Q: How does a binder grip a site where greasy helical side chains lie among charged glutamates? The target is an ABM domain-containing protein from Pleosporales, and the binder is a nanobody, numbered sequentially rather than by an antibody scheme.

Target: MTYTGPSISLHVHITIDPSNVEKFLEALKPGYEGVIAEPENTYFEVFHNPENPGEFKFVENWNGTKEWFMNVQMKKPYYEPYLAITEPMFIKERTFEIWGRMPGKEWVSVKETN

Starting nanobody: QVQLQESGGGLVQAGGSLRLSCAASGSIDSTSIMGWYRQAPGKEREFVATIAYDGFANYADSVKGRFTISRDNAKNTVYLQMNSLKPEDTAVYYCAVQLRVPGNIFGRETYWGQGTQVTVSS

Folding the sequences together gives this model.
Amino acid sequence: MTYTGPSISLHVHITIDPSNVEKFLEALKPGYEGVIAEPENTYFEVFHNPENPGEFKFVENWNGTKEWFMNVQMKKPYYEPYLAITEPMFIKERTFEIWGRMPGKEWVSVKETN
Amino acid sequence: QVQLQESGGGLVQAGGSLRLSCAASGSIDSTSIMGWYRQAPGKEREFVATIAYDGFANYADSVKGRFTISRDNAKNTVYLQMNSLKPEDTAVYYCAVQLRVPGNIFGRETYWGQGTQVTVSS
């Protein structure tokens, strides 16, 4: 119940042609569902840029190290259908960053949803 | 390691056509994405078109209907047929190949050609 080990946040940035947004989200859905089913995934949100259609950001929090994420999670085969469909759509190179989450709960605040 | 050789640039009058070619040497697999980008003086390099191994193509709005990207997988070559050229199409055109990094299905490396000048005069 209480995880006290290392925890990370993955920030992904993707830019596609706006005409492909519907196809992109369709392809993303199964990958999203695979990710949120993982016990180590604690957060996954998809953001869009209202001023630049086709620009997306993902924020994903994971209970694990950067090394674990790169060597274990990123190698899961269920990413392949998503990558095969969406990577040809990118008009800029996808980027991502991995940040360490601060330990404990001192620097995180999550409000109860309605 | 992949090396790219562009050809087909030149000077053409508005309304004319050019066909760019780019041959890739080295290993290209079925996950590769080949494409064309361009850079006009004083501007950022911008996306023009990409094509996946299976032929799925993607175009910038400014060239849709006028440019056609294609690839010959047996020759590891990508083409850009540019029709109805406008002075605004004047730029250095760069060939690009995106390959997956071995052992990392999210990692990609982009290899760039040296560029070929396209000049469209009025």

A: It has to cover nonpolar surface while leaving polar groups with partners or water. Every structure and binding effect here is a prediction, with no measurement behind it.

Q: Could you help me understand how Ile105 to Asn, in the binder's CDR3, affects recognition?

A: Predicted recognition improves. Isoleucine rests against target Tyr79 and Leu83, whereas asparagine lies against Lys75 and hydrogen-bonds to the backbone of Met74, Lys75 and Lys76, which plausibly suits its amide. Binder Phe106 also gains target Phe96, while binder Thr50 loses its hydrogen bond to target Pro88. The mutation is kept.

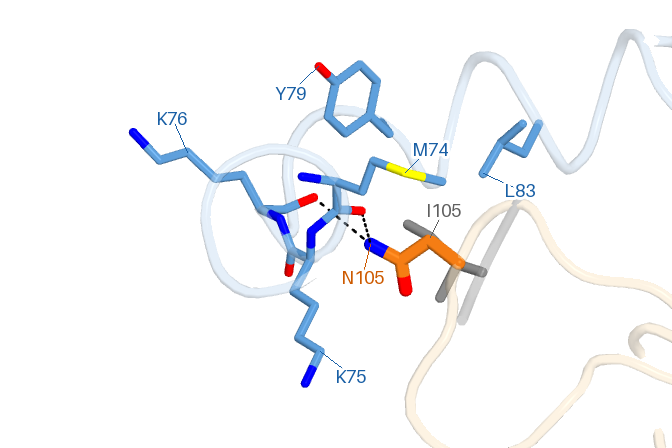
Ile105 to Asn, with the old side chain gray, the new one orange, and target Met74, Lys75, Lys76, Tyr79 and Leu83 blue. Dashes in these pictures mark polar contacts in a single prediction; the description keeps to bonds found in a majority of the models.

Q: Do Asn58 to Tyr in CDR2, with Phe106 to Trp and Glu109 to Thr in CDR3, compromise binding relative to the running best?

A: No, they are a predicted improvement, and all carry forward. Position 58 trades a hydrogen bond to target Met89's backbone for one to Ile85's, and covers Pro88 as well as Met89. Trp106 keeps phenylalanine's contacts and adds a hydrogen bond to target Met74's backbone, which an indole NH allows. Position 109 makes no lasting contact either way.

The pose shifts, restoring Thr50's bond while binder Ala52 and Phe56 lose their packing. No single mutation can take the credit.

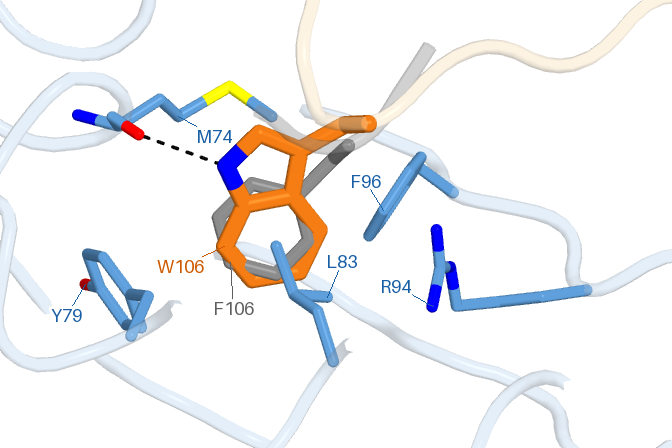
Phe106 to Trp among target Met74, Tyr79, Leu83, Arg94 and Phe96.

Q: Does binding rise after Gly103 to Trp in CDR3?

A: No, computed binding falls sharply, so glycine stays. Neither residue holds a target contact, but binder Trp106 loses its bond to target Met74 and picks up Leu10 and Phe69. The loop may need glycine's flexibility or small size.

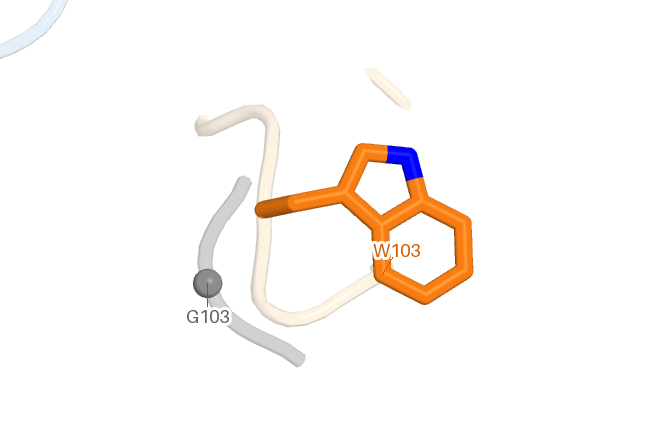
Gly103 to Trp, with no target residue near enough to draw.

Q: Does Gly107 to Leu, also in CDR3, make this a weaker binder?

A: No, a stronger one in the prediction, and it becomes the running best. Neither residue steadily touches the target, and binder Arg108 loses its packing against target Glu87, so the contacts don't explain the gain.

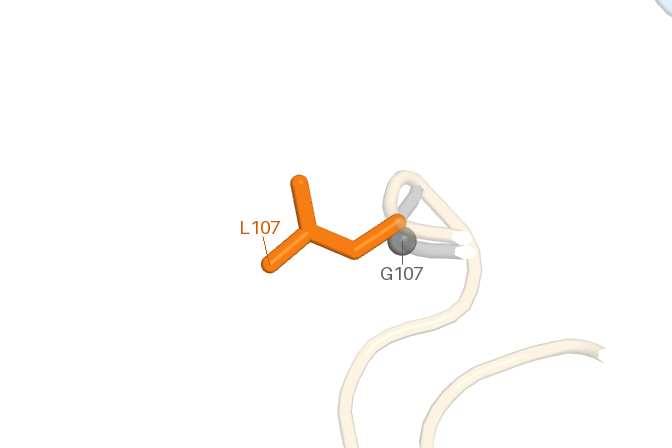
Gly107 to Leu, with no target residue within drawing range.

Q: What happens to recognition with Ala52 to Phe in CDR2, plus Gly103 to Trp and Arg108 to Lys in CDR3?

A: It is predicted to suffer greatly, and the variant is dropped. No reliable pose emerges. Previously, Ala52 grazed target Pro88, Gly103 grazed Lys75, and Arg108 formed a salt bridge with Glu87. Trp103 is already unfavorable alone, so the other two cannot be judged.

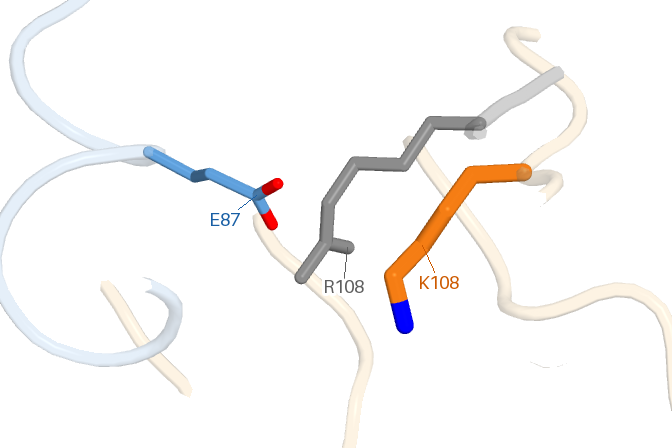
Arg108 to Lys beside target Glu87, laid onto the earlier pose.

Q: Does Trp106 to Ile compromise binding?

A: Yes, severely in the prediction, so tryptophan stays. Its ring lies against target Met74, Tyr79, Leu83 and Arg94, while the variant cannot be placed with confidence. Isoleucine is hydrophobic too, but probably covers too little, and its side chain cannot hydrogen-bond to Met74.

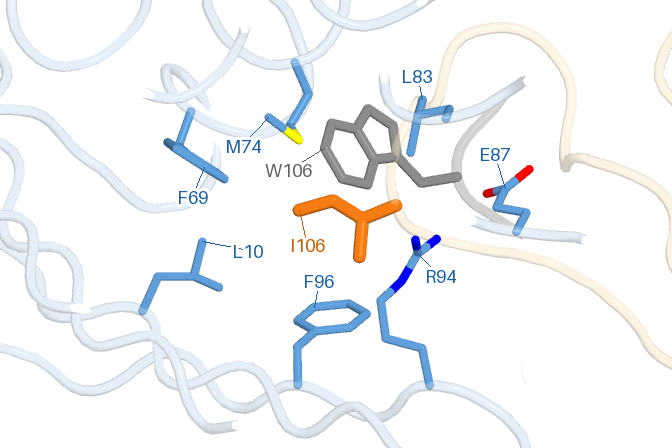
Trp106 to Ile amid target residues including Met74, Leu83, Arg94 and Phe96.

Q: Does binding rise after Ile33 to Trp in CDR1, with Tyr58 to His and Tyr59 to Val in CDR2?

A: No, expected binding falls steeply, and none is kept. Ile33 sat against target Glu87 and Pro88, Tyr58 covered Pro88 and Met89, and Tyr59 only brushed the Asp17 loop. Tryptophan might crowd the helix, but there is no dependable pose to assign blame from.

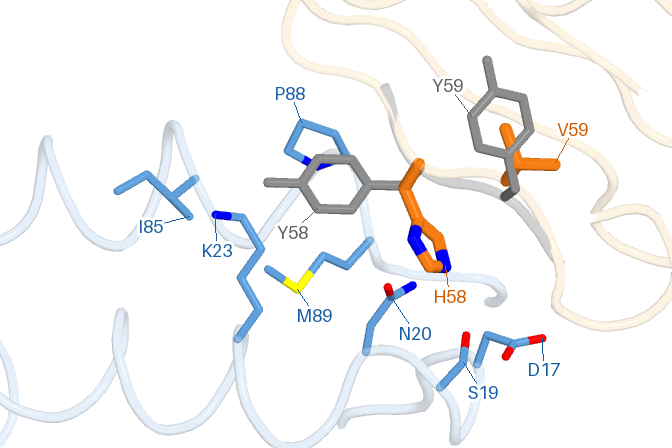
Tyr58 to His and Tyr59 to Val on the earlier pose, near target Asp17, Asn20, Pro88 and Met89.

Q: Does Phe56 to Ser in CDR2 weaken the binder?

A: No, it is modelled as stronger, and serine carries forward. Neither side chain has a persistent target contact, so the interface offers no direct explanation.

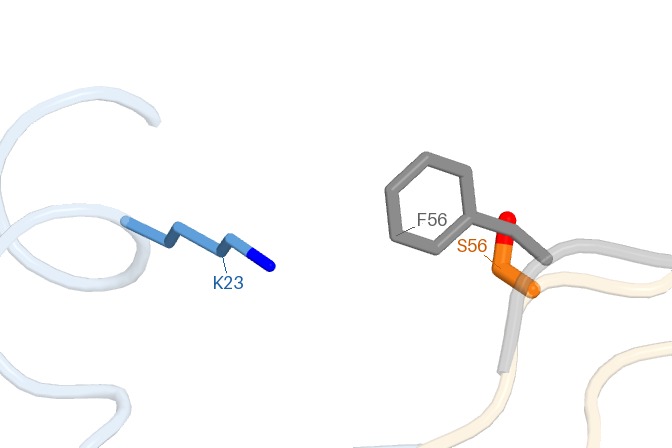
Phe56 to Ser near target Lys23.

Q: How is recognition affected by Tyr58 to Phe, together with Arg100 to Tyr and Arg108 to Trp in CDR3?

A: Predicted recognition suffers badly, and the running best stands. The binding arrangement becomes uncertain. Tyr58 covered target Pro88 and Met89, while Arg100 and Arg108 paired with target Glu80 and Glu87. Neutral aromatics cannot form those salt bridges, which is a likely cost.

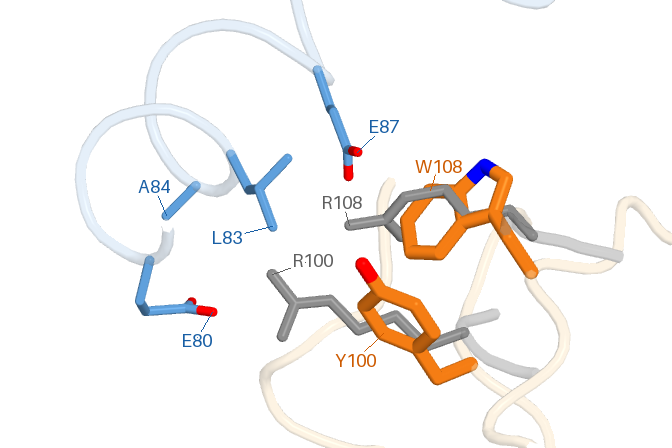
Arg100 to Tyr and Arg108 to Trp on the earlier pose, beside target Glu80, Leu83, Ala84 and Glu87.

Q: Does Ala52 to Asp compromise binding?

A: Yes, the computed loss is large, so alanine remains. Its methyl group rests on target Pro88, and the variant has no trustworthy pose. A carboxylate probably sits poorly against that nonpolar ring, shedding water without gaining a partner.

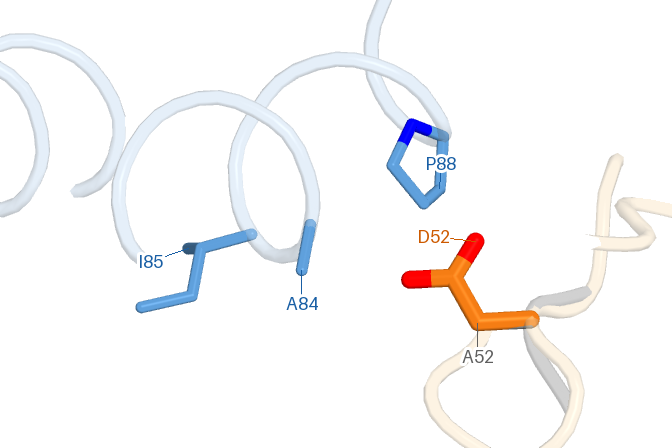
Ala52 to Asp on the earlier pose, near target Ala84, Ile85 and Pro88.

Q: Can you determine whether binding rises after Tyr58 to Trp?

A: Predicted binding stays about flat, and tyrosine is retained. Tryptophan still covers target Pro88 and Met89 and also reaches Asn20 and Lys23. Binder Lys64 gains a hydrogen bond to target Asn20, and binder Asp61 no longer sits close to the like charge of target Asp17. These changes bring no evident net benefit.

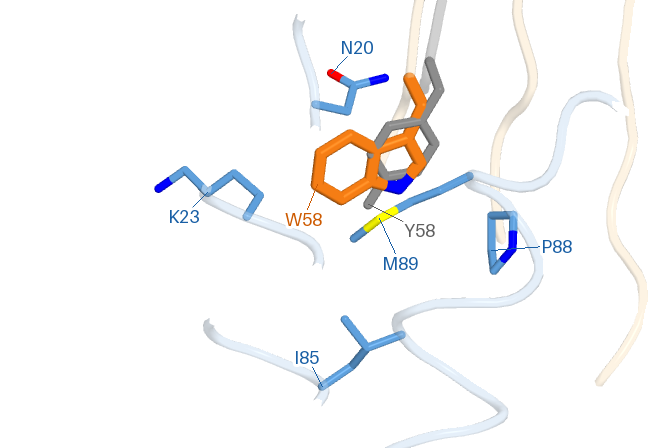
Tyr58 to Trp with target Asn20, Lys23, Ile85, Pro88 and Met89.

Q: Does Tyr58 to Phe alone make a weaker binder?

A: No, modelled binding is essentially unchanged, and the running best stays. Both rings cover target Pro88 and Met89. Tyrosine's earlier bond to target Ile85 is already absent, so its hydroxyl appears dispensable. This also points to the arginine replacements as the trouble in the triple variant containing Phe58.

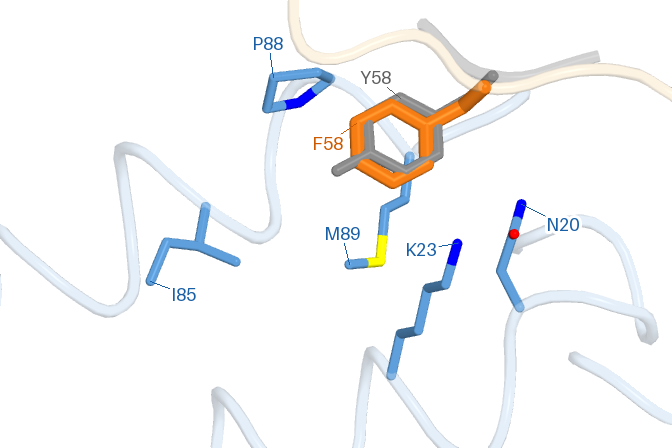
Tyr58 to Phe beside target Asn20, Lys23, Ile85, Pro88 and Met89.

Q: What does Arg100 to Gln do to recognition?

A: Recognition is expected to suffer, so arginine stays. The salt bridge to target Glu80 disappears, glutamine finds no stable partner, and binder Trp106 loses contact with target Phe96. Polarity without charge seems insufficient here.

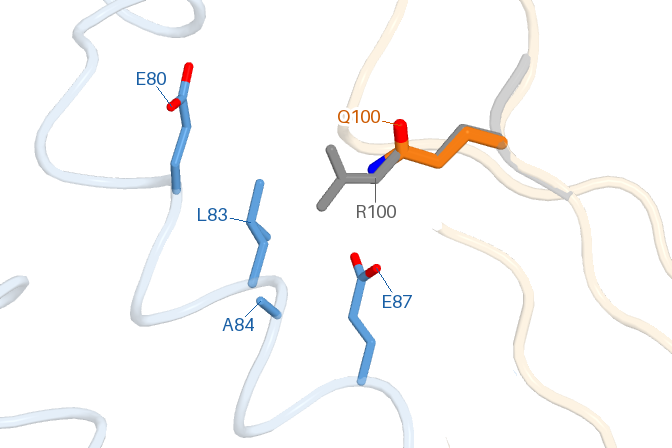
Arg100 to Gln near target Glu80, Leu83, Ala84 and Glu87.

Q: Does Tyr58 to Met compromise binding relative to the running best?

A: Yes, heavily in the prediction, and it is set aside. Methionine keeps target Met89 but loses Pro88. Binder Asp61 also loses a backbone hydrogen bond to target Asp17, though binder Arg108 regains packing against Glu87. A flexible chain apparently cannot replace a flat ring.

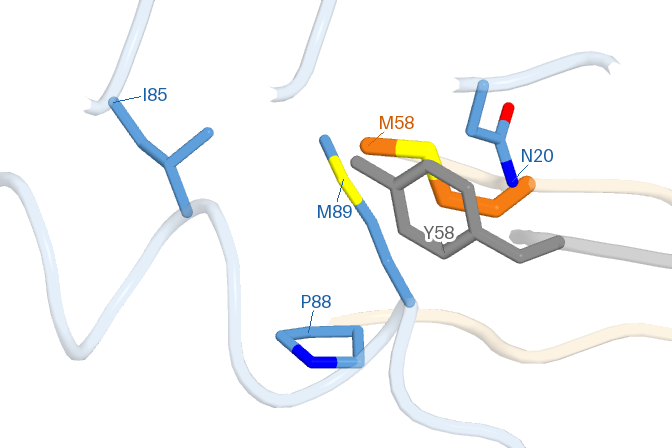
Tyr58 to Met with target Asn20, Ile85, Pro88 and Met89.

Q: Does binding rise after Ala52 to Val, Tyr58 to Asn and Tyr59 to Asn?

A: No, computed binding falls a long way, and none carries forward. Val52 still meets target Pro88, Asn58 touches Pro88 but loses Met89, and position 59 skims Ser19 instead of Asp17. Losing the ring at 58 is a plausible cause, though this variant doesn't isolate it.

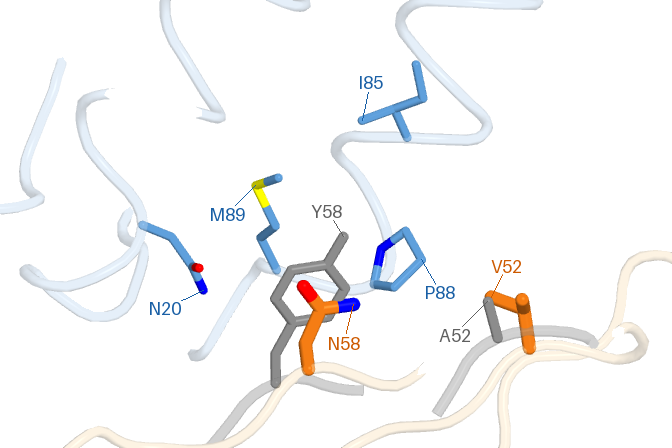
Tyr58 to Asn and Ala52 to Val near target Asn20, Ile85, Pro88 and Met89.

Q: Do Tyr58 to Leu, Arg100 to Tyr and Arg108 to His make a weaker binder?

A: Yes, it is predicted to be far weaker, and is discarded. No convincing pose is found. The ring over target Pro88 and Met89 goes along with both arginines that paired with Glu80 and Glu87, so their costs cannot be separated.

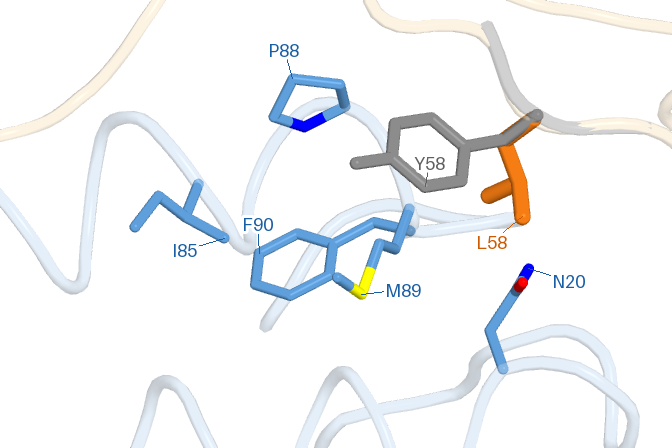
Tyr58 to Leu on the earlier pose, near target Ile85, Pro88, Met89 and Phe90.

Q: Which design comes out best overall?

A: The one combining Phe56 to Ser, Asn58 to Tyr, Ile105 to Asn, Phe106 to Trp, Gly107 to Leu and Glu109 to Thr. Its predicted binding is far better than the starting nanobody's, and its interface is modelled with confidence.

Final nanobody: QVQLQESGGGLVQAGGSLRLSCAASGSIDSTSIMGWYRQAPGKEREFVATIAYDGSAYYADSVKGRFTISRDNAKNTVYLQMNSLKPEDTAVYYCAVQLRVPGNNWLRTTYWGQGTQVTVSS

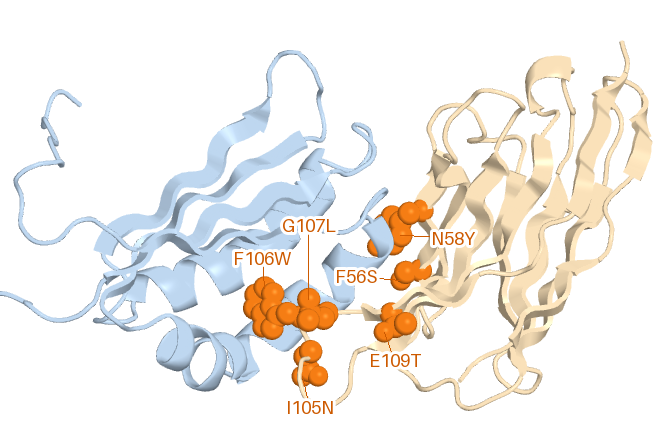
The whole final complex, with the target pale blue, the binder pale orange and the mutated side chains as orange spheres.

Q: What does this target want from a binder?

A: The predictions favor two aromatic anchors supported by positive charges. Binder Trp106 lies against target Met74, Tyr79, Tyr82, Leu83, Arg94 and Phe96, with hydrogen bonds to Met74 and Arg94. A ring at binder position 58 spans target Pro88 and Met89, with Tyr, Phe and Trp serving about equally. Binder Arg100 and Arg108 pair with target Glu80 and Glu87, although only Arg100 is examined alone. Around these, binder Ile33, Thr50 and Ala52 meet target Pro88, and framework Phe47 meets target Ile91.

They also favor Asn105, Leu107 and Ser56 in the binder, though none holds a steady contact in the final complex. They argue against Asp at 52, Met at 58, Trp at 103, Ile at 106 and removing the charge at 100.